# Mutating a nanobody against a bacterial heme-binding protein

The target, a heme-binding protein from bacteria: MMISLDLAKQLTSIAIKQAEQQEFNICVSVVDLAGLLVHFQRMDDAPLGAIDVAVKKARTAALFQTNSAELGTMAKPGGAIYTLEATNGGLISFGGGVMIRNEQGKVIGAIGVAGATLEADEAIAQFAVQQ

The starting binder, a nanobody (VHH): QVQLQESGGGLVQPGGSLRLSCTASESINNFYLMGWYRQISGKERELVARISIDSGTTDYSDSVKGRFTITRDNTKNTVYLQMNSLKRGDTAVYYCNAKKTFLFKEYEIWGQGTQVTVSS

Modelled complex:
């Protein structure tokens, strides 16, 4: 089961609105289960480095079916998988990449948020998928 | 290892109320479903209430509808079961349950349980 473009646009809009309310400028990406890009939006003043980071956060969550914040608990320096980020063409193992689930709890894709603080990126991504 | 810690059980009179808490050792945003099951002595463990962490959609067994309410507090990594209008038949060990996907595998996590006794 694959995430639809309509749902990806809805989640992205929710994330952008949250960022606006908090006066952040973010990039948001939504990928399918294979980590392939479905939808991307960049706010006008988003840090340019957030483009790649948002995509990789989403891709990481999809490719491992594990939120990027959770992977980060094992991928920090000295952790058992701290080299994970060097795989798959580059991954992001810190907060802001969150799995998207259908009503049955099955993963159908992932969202990635970057450009705010680490905590805000994660909170915005979580808020979007919980709507 | 993910751990679920229940609290709030105890002895209560019929018609009374209790609030159970289940605190996870990690963010409950890592789970997609959390809930409460109970085991009445001599019976199989049965669903009481569950909540989708993403949508907030709830599901209750018929025996508790209108009396019990499940809620979540994502900032405290805690799920609550408010139990009102308790009956003697609600006496059981109550277990917290959570489900997650991790590295392509499905996991079901159980707490150790908390005793609820409804007696005069």
């Amino acid at each position: 089961m694959m995430i639809s473009l309509d749902l990806a646009k809805q989640l992205t809009s929710i994330a952008i609105k949250q960022a606006e309310q908090q006066e952040f400028n973010i990039c948001v990406s939504v990928v399918d289960l294979a980590g392939l890009l479905v939808h991307f939006q960049r706010m006008d003043d988003a840090p340019l480095g957030a483009i790649d980071v948002a995509v990789k956060k989403a891709r990481t969550a999809a490719l491992f079916q594990t939120n990027s914040a959770e992977l980060g608990t094992m991928a920090k320096p000295g952790g058992a998988i701290y080299t994970l980020e060097a795989t798959n063409g580059g991954l992001i193992s810190f907060g802001g990449g969150v799995m998207i689930r259908n009503e049955q709890g099955k993963v159908i894709g992932a969202i990635g948020v970057a450009g705010a603080t680490l905590e805000a990126d994660e909170a915005i991504a979580q808020f979007a998928v919980q709507q | 290892q993910v751990q679920l810690q229940e609290s709030g059980g105890g002895l209560v009179q019929p018609g009374g109320s209790l609030r159970l808490s289940c605190t996870a050792s990690e963010s409950i945003n890592n789970f997609y479903l959390m809930g409460w099951y109970r085991q009445i002595s001599g019976k199989e463990r049965e669903l009481v209430a569950r909540i989708s962490i993403d949508s907030g959609t709830t599901d209750y067994s018929d025996s508790v509808k209108g009396r019990f309410t499940i809620t979540r507090d994502n900032t405290k990594n805690t799920v609550y079961l408010q139990m009102n209008s308790l009956k003697r038949g609600d006496t059981a060990v109550y277990y917290c349950n959570a489900k997650k996907t991790f590295l392509f595998k499905e996991y079901e996590i159980w707490g150790q349980g908390t005793q609820v006794t409804v007696s005069s």

Residues are numbered sequentially along each chain, without an antibody numbering scheme.

The site spans two parts of the target. One runs from Ala62 to Met74, through helix and loop, and mixes hydrophobic side chains with the acidic Glu70. The nanobody's CDR3 loop lies here. The other includes a strand carrying Arg101, the loop after it, and a helix bearing Gln126 and Gln130. CDR1 touches both parts.

Each step mutates the best design so far, the incumbent, and is compared with it. All structures and all changes in binding are computed predictions, and none has been checked by experiment.

## Step 1: Glu106→Asp

With Glu106→Asp in CDR3, the design ranks about the same. The mutation shortens an acidic side chain, and neither version makes lasting contact with the target. The starting design remains the incumbent.

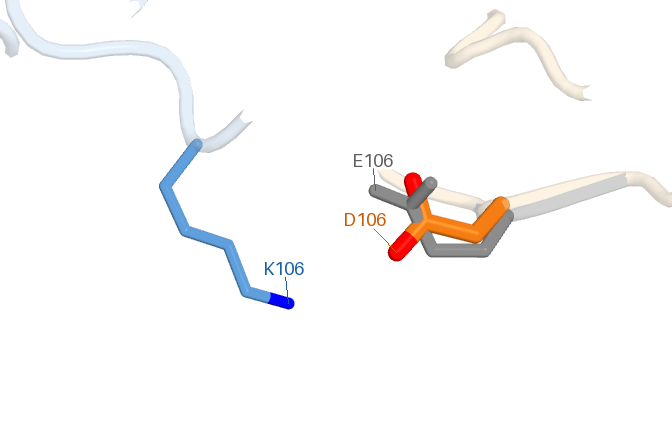
Glu106→Asp near target Lys106, with the old side chain in gray, the new one in orange and the target in blue. The close-ups each come from a single predicted structure, whose polar contacts are dashed; the description keeps to bonds found in a majority of the models.

## Step 2: Ser55→Thr/Lys100→Arg/Thr101→Asp

Ser55→Thr/Lys100→Arg/Thr101→Asp ranks far worse, and the nanobody can no longer be placed reliably. In the incumbent, binder Lys100 forms a salt bridge with target Glu70, binder Thr101 hydrogen-bonds to target Arg101, and Ser55 in CDR2 has no steady partner. Both CDR3 mutations look compatible with those charges, so geometry may be the problem, but no single mutation can be blamed.

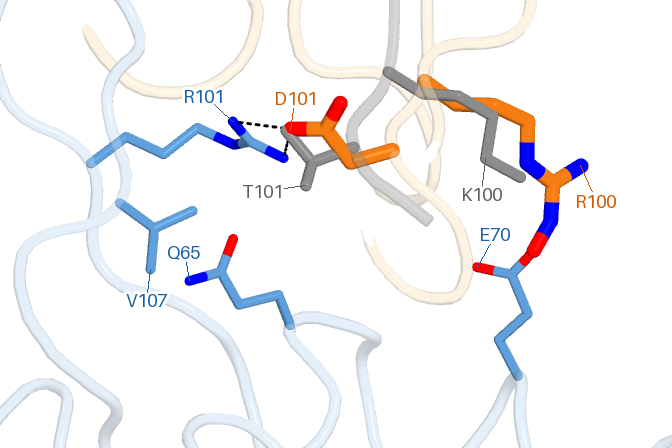
Thr101→Asp and Lys100→Arg with target Gln65, Glu70 and Arg101.

## Step 3: Asn30→Phe/Asp54→Gln/Phe104→Tyr

Asn30→Phe/Asp54→Gln/Phe104→Tyr makes the modelled interaction much stronger and becomes the incumbent. In CDR1, Phe30 rests against target Ala69 and Glu70, where asparagine reached only Glu70. In CDR2, Asp54 only grazed the surface, whereas Gln54 hydrogen-bonds to the backbone of target Met99 and Arg101 and lies against Arg101 and Val129.

In CDR3, Tyr104 keeps the ring's contacts with target Leu63, Phe64 and Gln65 and adds a hydrogen bond to the Leu63 backbone. Binder Asn29 also gains a backbone hydrogen bond to target Asn67. All three mutations plausibly help, though their shares are unknown.

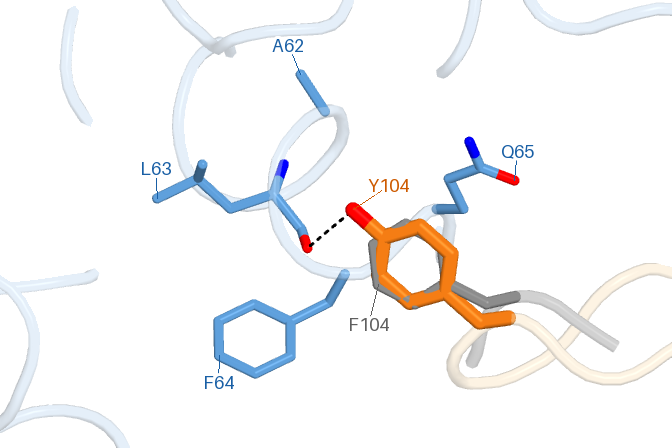
Phe104→Tyr beside target Ala62, Leu63, Phe64 and Gln65.

## Step 4: Tyr104→Lys

Tyr104→Lys is predicted to destabilize the complex and is dropped. Lysine only brushes target Phe64 and Gln65, and the hydrogen bond to Leu63 disappears. A flexible, charged chain is probably a poor substitute for a flat ring on this surface.

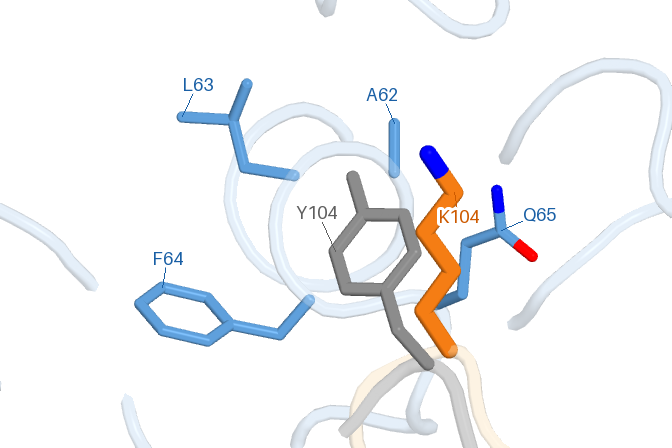
Tyr104→Lys with target residues Ala62 to Gln65.

## Step 5: Phe30→Val/Tyr32→Val/Phe102→Trp

The combination Phe30→Val/Tyr32→Val/Phe102→Trp ranks far worse. Binder Val30 loses target Ala69, and binder Asn29 loses its bond to target Asn67. There are gains too: Trp102 in CDR3 adds target Leu71, Val32 in CDR1 adds target Gly105, and binder Asn74 bonds to target Gln130. Removing both rings from CDR1 may outweigh these, or tryptophan may fit awkwardly. Either way, new contacts do not guarantee a better design.

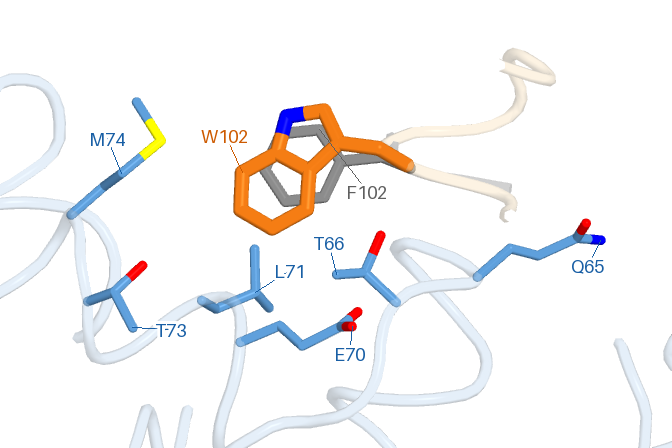
Phe102→Trp among target Thr66, Glu70, Leu71 and Met74.

## Step 6: Leu103→Met

Leu103→Met is predicted to stabilize the complex and is carried forward. This CDR3 residue keeps its backbone hydrogen bonds with target Phe64 and Thr66, still leans on Phe64, and now also reaches Leu71. Methionine's longer, unbranched chain seems to cover more of this hydrophobic patch without disturbing the loop.

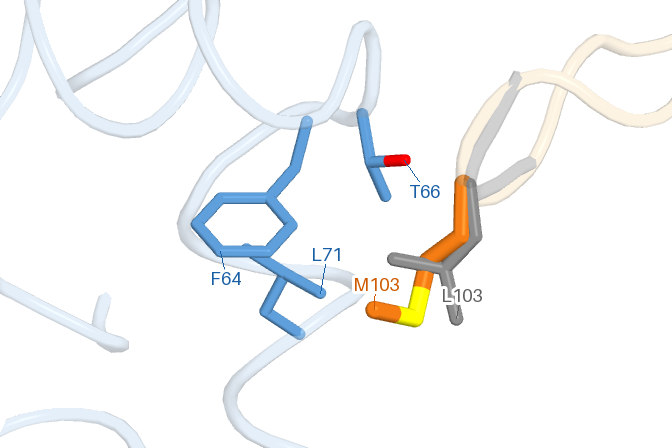
Leu103→Met with target Phe64, Thr66 and Leu71.

## Step 7: Ser52→Leu/Thr57→Leu

The CDR2 pair Ser52→Leu/Thr57→Leu ranks better, giving a new incumbent. Neither original residue touches the target consistently. Binder Leu57 now sits against target Glu103, while binder Leu52 skims the target loop from Glu103 to Gly105. The larger side chains probably close a gap at the edge of the interface, although neither is tested alone.

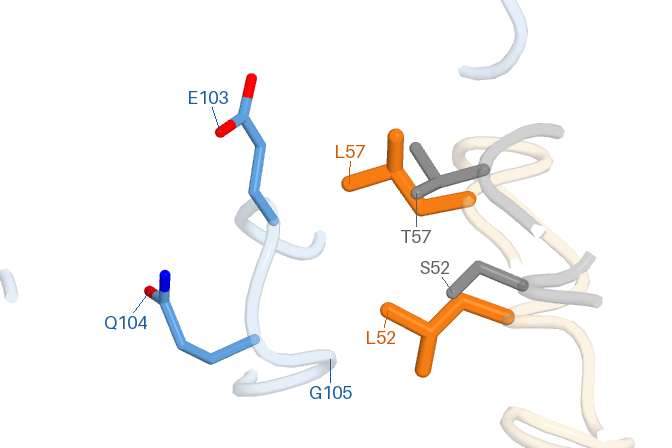
Ser52→Leu/Thr57→Leu beside target Glu103, Gln104 and Gly105.

## Step 8: Met103→Asp

With Met103→Asp, the modelled interaction gets much weaker. The nanobody shifts to a different pose, where the aspartate only grazes target Gln130. Methionine lay against target Phe64 and Leu71, and burying a negative charge there would be costly, which may explain the move.

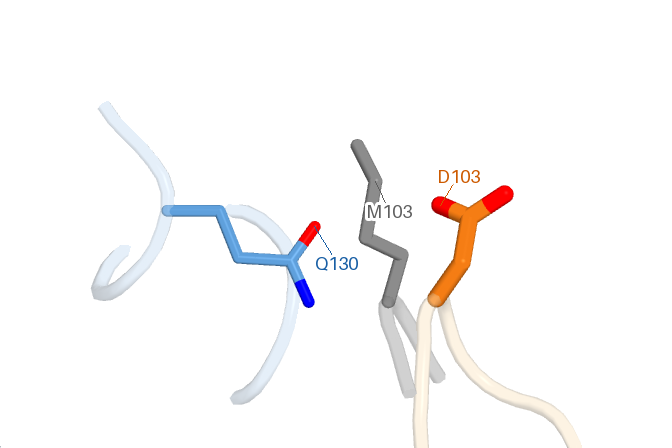
Met103→Asp near target Gln130, with the old binder overlaid on the new pose.

## Step 9: Leu52→Tyr/Gln54→Tyr

Leu52→Tyr/Gln54→Tyr is predicted to destabilize the complex greatly. Binder Tyr52 meets target Gln130, and binder Tyr54 meets target Glu122 and Gln126, but the hydrogen bonds to the target's Met99 and Arg101 backbone are gone. In CDR3, Phe102 and Met103 both lose target Leu71. The two bulky rings may push CDR2 off the strand and unsettle the rest of the interface.

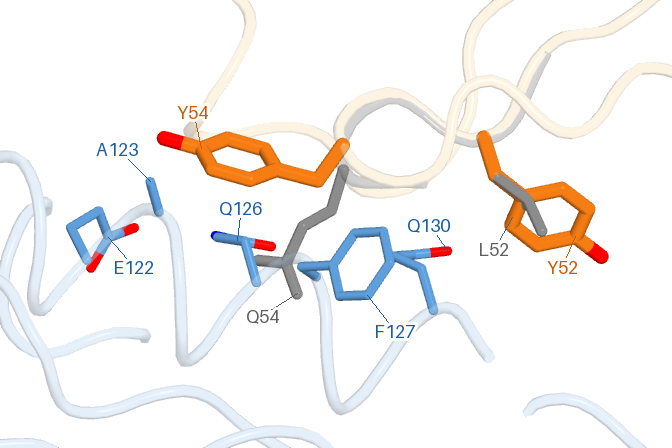
Gln54→Tyr and Leu52→Tyr with target Glu122, Gln126 and Gln130, the old binder superimposed on the new pose.

## Step 10: Lys100→Gln/Tyr104→Asn

Lys100→Gln/Tyr104→Asn ranks far worse than the incumbent. Binder Gln100 offers target Glu70 a hydrogen bond in place of a salt bridge. Binder Asn104 pairs its backbone with that of target Phe64 but loses the ring's packing, and binder Met103 slips off target Leu71. New contacts from binder Thr101 to target Gln65 and Arg101 apparently cannot compensate.

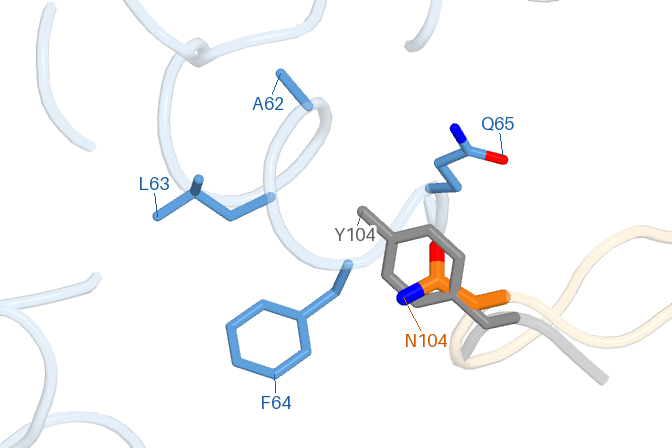
Tyr104→Asn with target Ala62, Leu63, Phe64 and Gln65.

## Step 11: Glu26→Arg/Leu57→Thr/Tyr104→Val

After Glu26→Arg/Leu57→Thr/Tyr104→Val, the design ranks far worse and has no trustworthy pose. Binder Glu26 sits near the like-charged target Glu70, so arginine might be expected to ease a repulsion. However, the other mutations remove the leucine that touches target Glu103 and the ring that covers target Leu63 to Gln65. The effect of the charge reversal itself stays unknown.

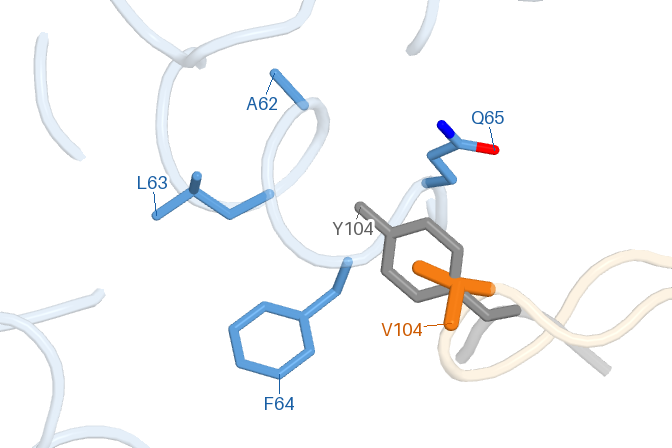
Tyr104→Val alongside target residues Ala62 to Gln65.

## Step 12: Phe30→His

Phe30→His sharply weakens the modelled interaction. The pose changes, and histidine finds no lasting partner, whereas phenylalanine covered target Ala69 and Glu70. A smaller, more polar ring may suit that helix less well. Polarity is unlikely to be the whole story, since the starting asparagine did touch Glu70.

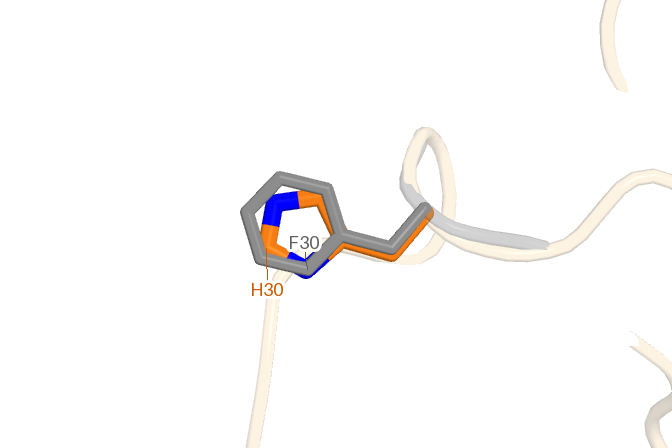
Phe30→His, with the old binder overlaid on the new pose and no target residue near enough to draw.

## Step 13: Tyr32→Ser/Met103→Phe

Tyr32→Ser/Met103→Phe ranks far worse, and the contacts do little to explain why. Binder Ser32 still touches target Arg101, and binder Phe103 still meets target Phe64 and Leu71, with backbone hydrogen bonds to Phe64 and Thr66. Neighbouring binder Phe102 does lose target Leu71, which could reflect crowding, but losing the tyrosine ring may matter as much.

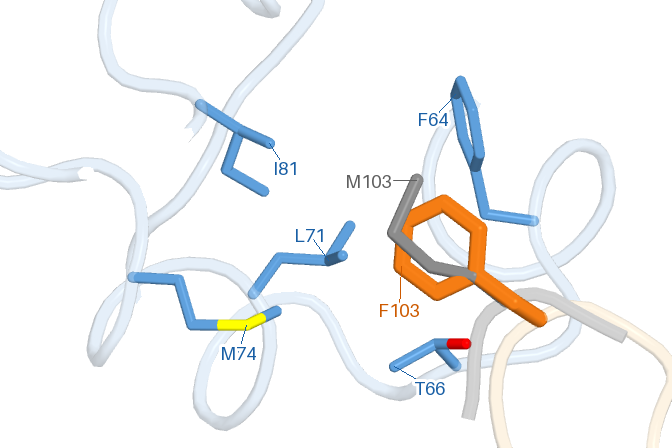
Met103→Phe among target Phe64, Thr66, Leu71, Met74 and Ile81.

## Step 14: Phe102→Arg

Phe102→Arg is predicted to destabilize the complex severely, leaving no reliable placement. In the incumbent, this CDR3 ring nestles among target Thr66, Glu70, Leu71 and Met74. Arginine could in principle pair with Glu70, but the position appears to depend on hydrophobic packing.

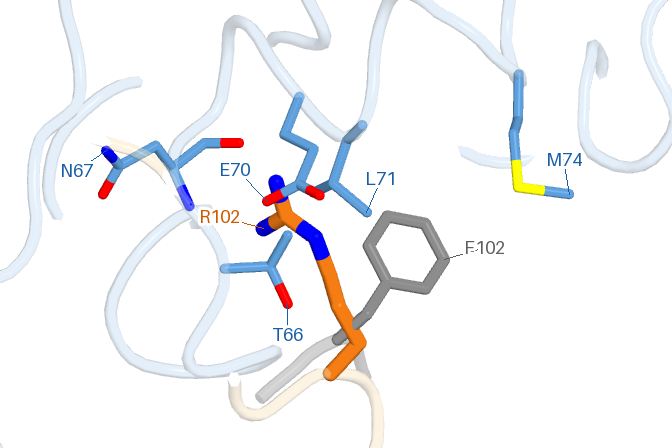
Phe102→Arg with target Thr66, Glu70, Leu71 and Met74, the variant overlaid on the earlier design's pose.

## Step 15: Tyr104→Asn

On its own, Tyr104→Asn ranks worse. Asparagine makes only glancing contact with target Leu63, Phe64 and Gln65. Binder Phe102 loses target Leu71, although binder Thr101 gains a hydrogen bond to target Arg101. The drop is smaller than in step 10, which starts from the same incumbent, suggesting that Lys100→Gln adds a cost there.

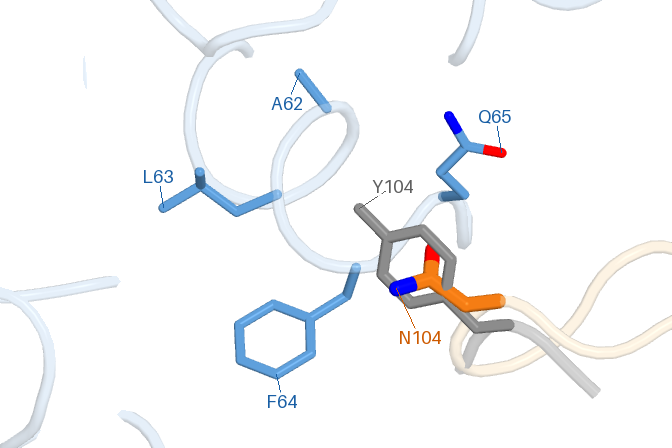
Tyr104→Asn beside target residues Ala62 to Gln65.

## The best design

The incumbent from step 7 is the overall best: QVQLQESGGGLVQPGGSLRLSCTASESINFFYLMGWYRQISGKERELVARILIQSGLTDYSDSVKGRFTITRDNTKNTVYLQMNSLKRGDTAVYYCNAKKTFMYKEYEIWGQGTQVTVSS

It carries Asn30→Phe/Ser52→Leu/Asp54→Gln/Thr57→Leu/Leu103→Met/Phe104→Tyr. It ranks far better than the start, and its interface is predicted with confidence.

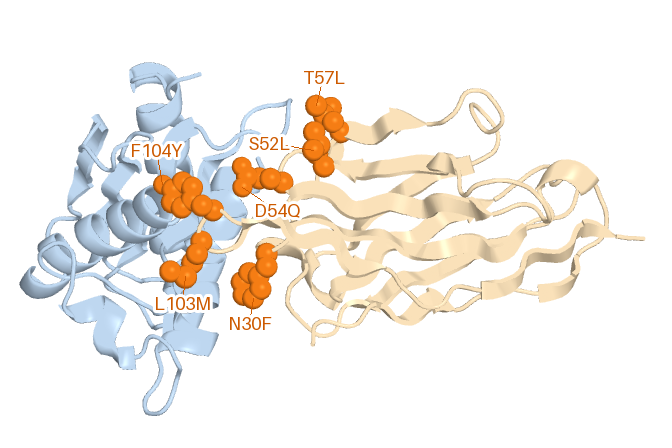
The whole final complex, with the target in pale blue, the binder in pale orange and the side chains that differ from the start as orange spheres.

## What this target wants from a binder

The predictions favor a largely hydrophobic CDR3 tip. That means phenylalanine at binder position 102 against target Leu71 and Met74, a flexible methionine at 103 reaching target Phe64 and Leu71, and a ring at 104, where tyrosine also bonds to the target's Leu63 backbone. Beside them, binder Lys100 supplies a positive charge for target Glu70.

The favored supporting residues are Phe30 in CDR1, lying on target Ala69 and Glu70, and Gln54 in CDR2, bonding to the backbone of the target strand. Leucines at binder positions 52 and 57 help as a pair near target Glu103.

The predictions argue against aspartate at binder position 103, arginine at 102, lysine or asparagine at 104, histidine at 30, and paired tyrosines at 52 and 54. In general, they favor keeping the hydrophobic packing intact and placing polar groups where the target offers them a partner.